Antibody substitutions against a bacterial HicB-like antitoxin

The site on this bacterial HicB-like antitoxin posed a problem of mixed chemistry. Its helices placed leucine, valine and cysteine close to charged arginines and glutamates, and a neighboring strand added polar groups. An antibody Fv had to cover this surface while making up for the water it displaced from those groups. All structures and outcomes here came from computational prediction and may differ from real binding.

Target sequence: MIKEKQQFKVIIEQDADGLFVASVPSLPGCHTQAKTIAELKKRVREAISLCLEVAQTDPQYRKKLELFAYEPNFLGLDLVTV

Starting antibody: VH: QVQLVQSGAEVKKPGSSVKVSCKASGGTRTMFLVSWVRQAPGQGLEWMGWIVAEVGSTNYAQKFQGRVIITADESSNTAYMELNSLKSEDTAVYYCAKYVFIGDDDDDVDTVRVIAIWGQGTMVTVSS VL: DIVLTQTPLSLPVSLGDQASISCRSSQSVLDSNGNTYLHWYLQKPGQSPKLLIYKASNRFSGVPDRFSGSGSGTDFTLKISRVEAEDLGVYFCSQDLSLNQVTFGAGTKLELK

Numbering is sequential along each chain, with antibody residues marked heavy or light. Each variant was made from, and compared with, the best design up to that point, called the template.

Heavy E54A+G103Y underperformed the starting design in silico. Heavy Tyr103 reached target Arg45 and hydrogen bonded to the backbone of target Lys42, which the glycine had only grazed. However, heavy Ala54 gave up most of the glutamate's contact with target Gly29 and His31, and heavy Arg29 lost its backbone hydrogen bonds to target Thr32 and Gln33. The losses along the strand may have outweighed the gain.

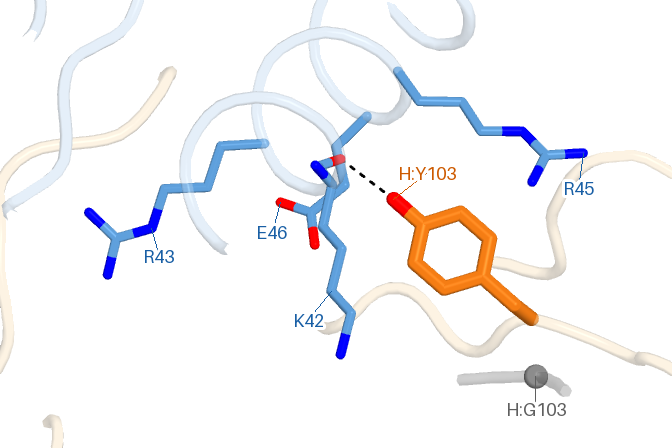
Heavy G103Y near target Lys42 and Arg45, the old binder overlaid on the new pose, with the old side chain gray, the new orange and target residues blue. Here and below, any dashes link polar atoms that lie close in one sampled model; only those that persist from model to model count as bonds in the text.

Predicted affinity rose with heavy V55L+F101W, which became the template. Heavy Val55 had rested against target Tyr61, whereas the longer leucine also reached target Gly29, Cys51 and Val54. Heavy Trp101 kept the phenylalanine's contact with target Glu46 and extended to target Leu50. Both plausibly buried more nonpolar surface, though their contributions were not separated.

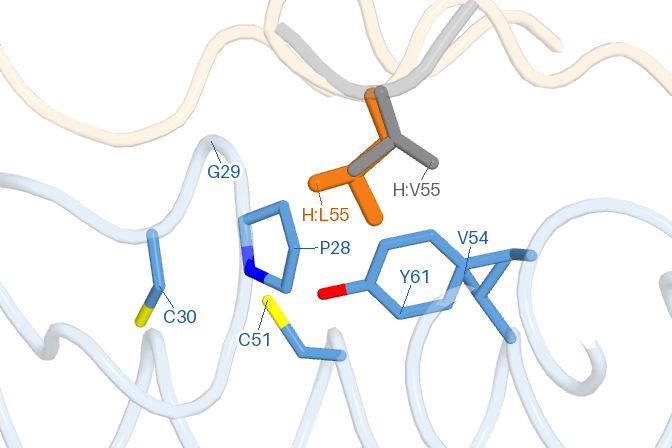
Heavy V55L among target Gly29, Cys51, Val54 and Tyr61.

With heavy M31V+V109G, predicted affinity fell. Heavy Val31 stayed against target Ala47 and Leu50 but lacked the methionine's reach to target Cys30, and heavy Glu74 lost its hydrogen bond to target His31. Heavy Gly109 only brushed target Arg45, replacing a valine with no lasting contact. Reduced packing or a more flexible CDR-H3 could have been responsible.

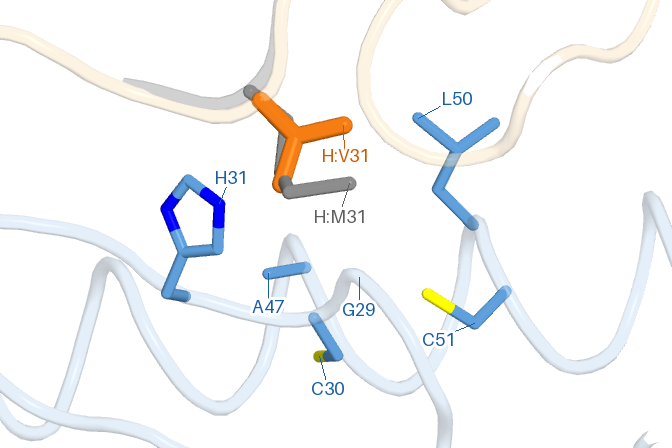
Heavy M31V beside target Cys30, Ala47 and Leu50.

Heavy E54Q+L55S+W101F+R113I underperformed by a wide margin in silico. No reliable pose emerged, so only the former contacts offered clues. Serine put a small polar group where heavy Leu55 had filled a largely nonpolar pocket, and isoleucine could not reproduce the salt bridge from heavy Arg113 to target Glu53.

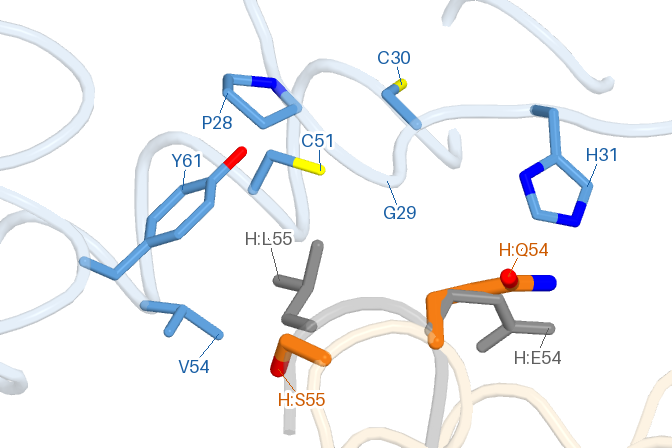
Heavy L55S+E54Q overlaid on the earlier pose, near target Gly29, His31, Val54 and Tyr61.

Combining heavy T28W+R29M+M31R with light N100Y lowered predicted affinity. Heavy Trp28 lost the threonine's hydrogen bond to target Arg43, and heavy Met29 no longer paired with the backbone of target Gln33. Heavy Arg31 formed a salt bridge with target Glu46 but sat close to target Arg43, whose like charge probably offset the attraction. Light Tyr100 only skimmed target Thr57, to which the asparagine had hydrogen bonded.

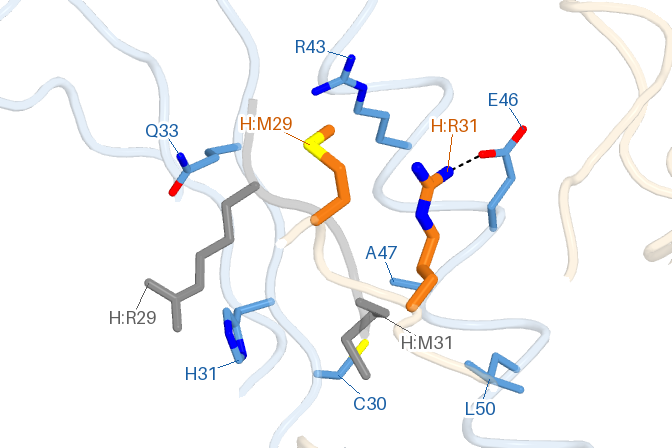
Heavy M31R+R29M with target Gln33, Arg43, Glu46 and Ala47.

Heavy I102E+G103A left predicted affinity essentially unchanged and was not carried forward. Neither position engaged the target consistently before or after, which may explain why even an added charge was tolerated.

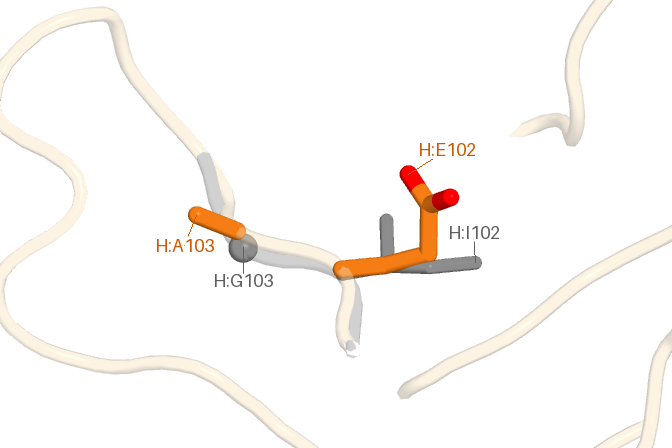
Heavy I102E+G103A, with no target residue near enough to show.

The variant pairing heavy L55F with light S98G underperformed in silico. Heavy Phe55 met the same target residues as leucine, and light Gly98 remained at the fringe of the interface. Nearby, packing was lost between heavy Trp50 and target Val54, and between light Asn100 and target Thr57. The bulkier ring or the more flexible light loop may have unsettled these neighbors.

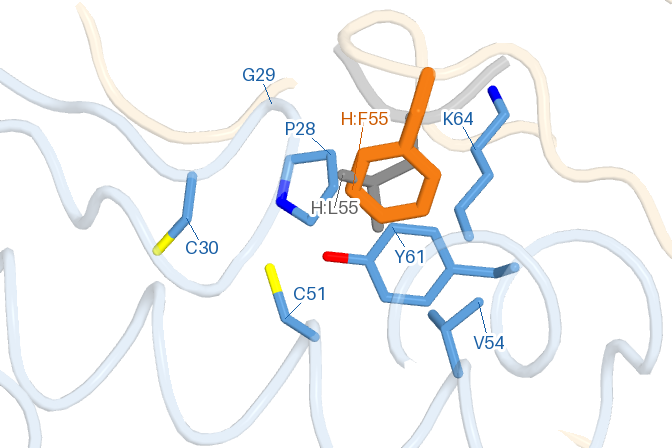
Heavy L55F among target Gly29, Cys51, Val54 and Tyr61.

For heavy T28Q+M31Y+D106W with light L99K, predicted affinity fell sharply, and the antibody could not be placed with confidence. In the template, heavy Met31 had lain against target Cys30, Ala47 and Leu50, where a rigid tyrosine might not fit. The contacts of heavy Thr28 with target Arg43 and light Leu99 with target Glu53 were also at risk.

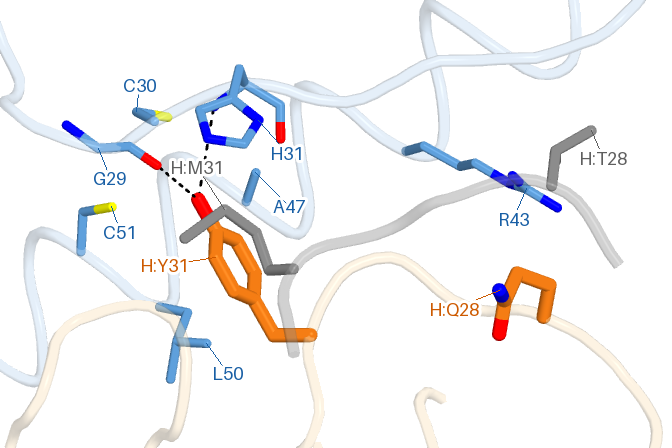
Heavy M31Y+T28Q near target Cys30, Arg43, Ala47 and Leu50.

Heavy L55G+D106F brought a large fall in predicted affinity and left the pose uncertain. Glycine removed the side chain that had joined target Gly29, Cys51, Val54 and Tyr61. Since heavy Asp106 had made no persistent contact, the emptied pocket was the likelier cause, although this was not isolated.

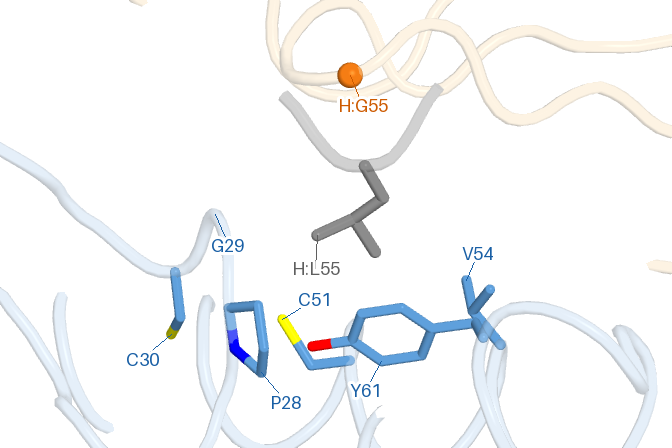
Heavy L55G overlaid on the earlier pose, beside target Cys51, Val54 and Tyr61.

Heavy T28V+R29H+D108E with light L99I underperformed the template in silico. Heavy Glu108 gained a salt bridge to target Arg45, and light Ile99 preserved the contacts with target Glu53. Heavy Val28 bonded to target Arg43 through its backbone, but heavy His29 lost the backbone hydrogen bonds to target Thr32 and Gln33. A gain on the helix again seemed unable to repay weaker pairing with the strand.

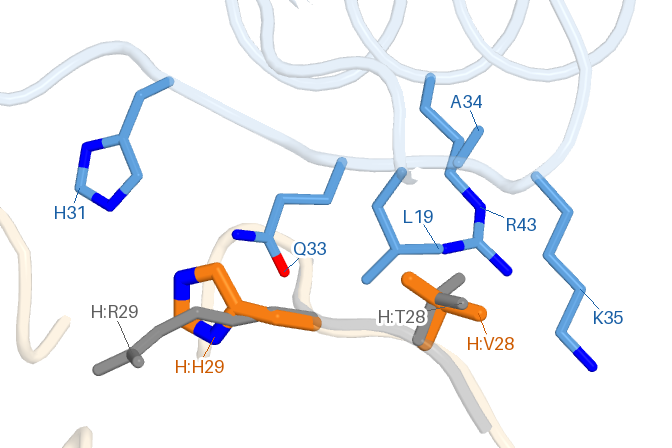
Heavy T28V+R29H near target Gln33, Lys35 and Arg43.

Heavy T28R+D106N+R113L together with light G34N sent predicted affinity steeply down. Heavy Arg28 lost the threonine's contacts with target Leu19, Lys35 and Arg43, perhaps repelled by the basic residues. Heavy Leu113 gave up the salt bridge to target Glu53 for only glancing contact. The other substituted positions stayed clear of any regular contact with the target.

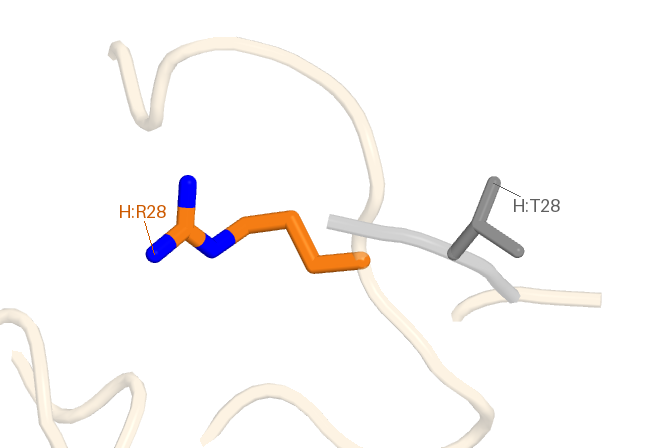
Heavy T28R, the old binder overlaid on the new pose, with no target residue near enough to show.

The combination of heavy L55E and light L99Y underperformed severely in silico, yielding no dependable pose. Burying glutamate in the pocket of heavy Leu55 would probably carry a high cost in lost hydration. Tyrosine may also have been too large for the place light Leu99 had occupied against target Glu53.

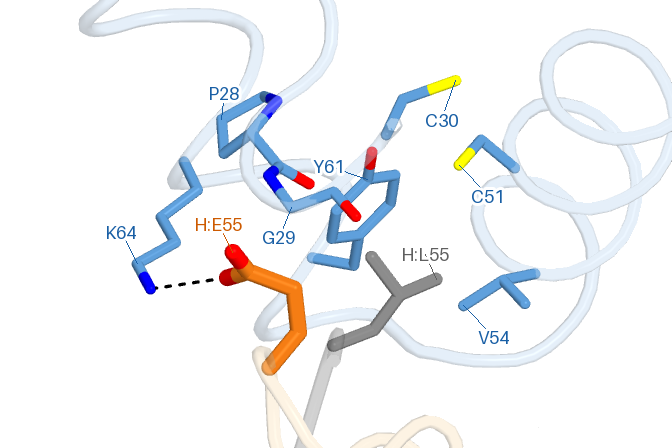
Heavy L55E with target Cys51, Val54, Tyr61 and Lys64.

Heavy M31V+F32Y+E54D+T111L outperformed the template in silico and replaced it. Heavy Val31 lay against target Ala47 and Cys51 and paired backbone to backbone with target His31, while heavy Thr28 and Thr30 gained hydrogen bonds along the same strand. Heavy Leu111 settled against target Arg45 and Glu46, where threonine had made no lasting contact. Heavy Asp54 retained contact with target His31, and heavy Tyr32 only grazed target Leu50. Some contacts disappeared, including that of heavy Val52 with target Leu50. Because heavy M31V had also appeared in an underperforming variant, the gain could not be assigned to it alone.

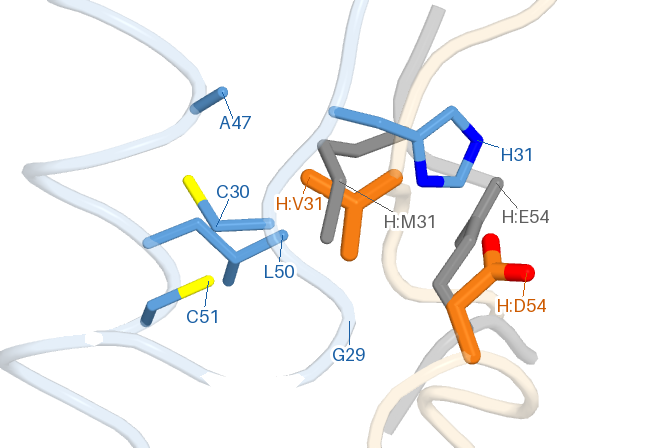
Heavy M31V+E54D beside target His31, Ala47 and Cys51.

When heavy D54S+L55V+S57N was joined by light L99E, predicted affinity fell far below that of the new template, and no trustworthy pose remained. Valine at heavy 55 had supported a pose in the starting design, so shortening that side chain seemed an incomplete explanation. Light Glu99 may have repelled target Glu53, and replacing heavy Ser57 may have disturbed its hydrogen bond to target Asp58.

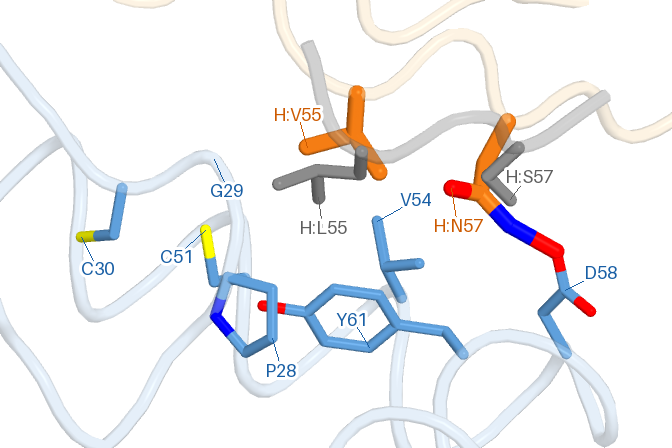
Heavy L55V+S57N near target Val54, Asp58 and Tyr61.

Heavy W101L+D110G reduced predicted affinity. The broad ring of heavy Trp101 had covered target Glu46, Ser49 and Leu50, of which leucine kept only Glu46. Heavy Gly110 scarcely reached target Arg45. The smaller footprint was a plausible cause, though glycine could also have loosened the loop.

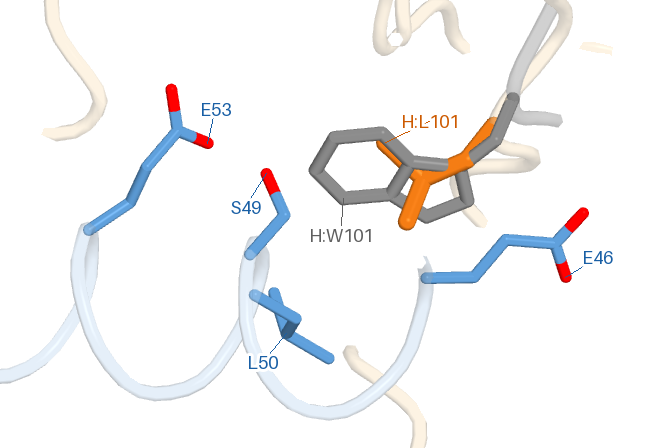
Heavy W101L beside target Glu46, Ser49 and Leu50.

Heavy T28V+G56D+D106N+D107N roughly matched the template in silico and was not adopted. Heavy Asp56 gained a salt bridge to target Lys64, while heavy Asn107 exchanged a salt bridge to target Arg45 for a backbone hydrogen bond. Heavy Val28 leaned on target Arg43 without the threonine's hydrogen bonds, and heavy Asn106 had no stable contact. Gains and losses appeared to cancel.

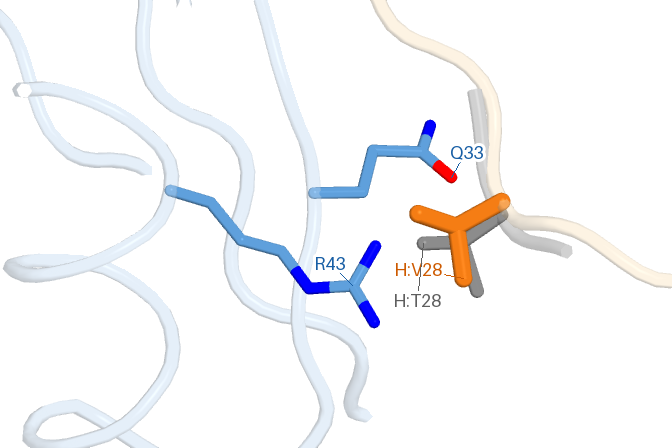
Heavy T28V next to target Gln33 and Arg43.

The best design overall carried heavy M31V+F32Y+E54D+V55L+F101W+T111L and an unchanged light chain. It outperformed the start in silico, with moderate confidence in its predicted interface.

Final antibody: VH: QVQLVQSGAEVKKPGSSVKVSCKASGGTRTVYLVSWVRQAPGQGLEWMGWIVADLGSTNYAQKFQGRVIITADESSNTAYMELNSLKSEDTAVYYCAKYVWIGDDDDDVDLVRVIAIWGQGTMVTVSS VL: DIVLTQTPLSLPVSLGDQASISCRSSQSVLDSNGNTYLHWYLQKPGQSPKLLIYKASNRFSGVPDRFSGSGSGTDFTLKISRVEAEDLGVYFCSQDLSLNQVTFGAGTKLELK

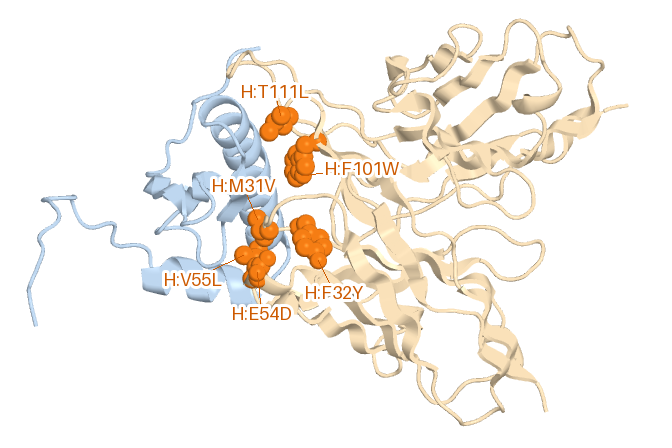
The whole final complex, with the target pale blue, the antibody pale orange and side chains that differ from the start as orange spheres.

The predictions favored a closely fitted nonpolar center. Heavy 55 was best served by leucine in the pocket lined by target Gly29, Cys51, Val54 and Tyr61, and heavy 101 by tryptophan across target Glu46, Ser49 and Leu50. Heavy 31 suited a modest nonpolar side chain, methionine or valine, against target Ala47. Leucines at heavy 111 and light 99 extended the packing along the helix. Since substitutions always came in groups, these preferences remained inferences.

Around that center, the predictions favored hydrogen bonds from heavy 28 to 31 along the target strand from His31 to Gln33, a small residue such as threonine or valine at heavy 28, and heavy Arg113 opposite target Glu53. They argued against small, charged or aromatic residues at heavy 55, bulky or positive residues near target Arg43, an acid facing target Glu53, and new peripheral contacts gained at the expense of pairing with the strand.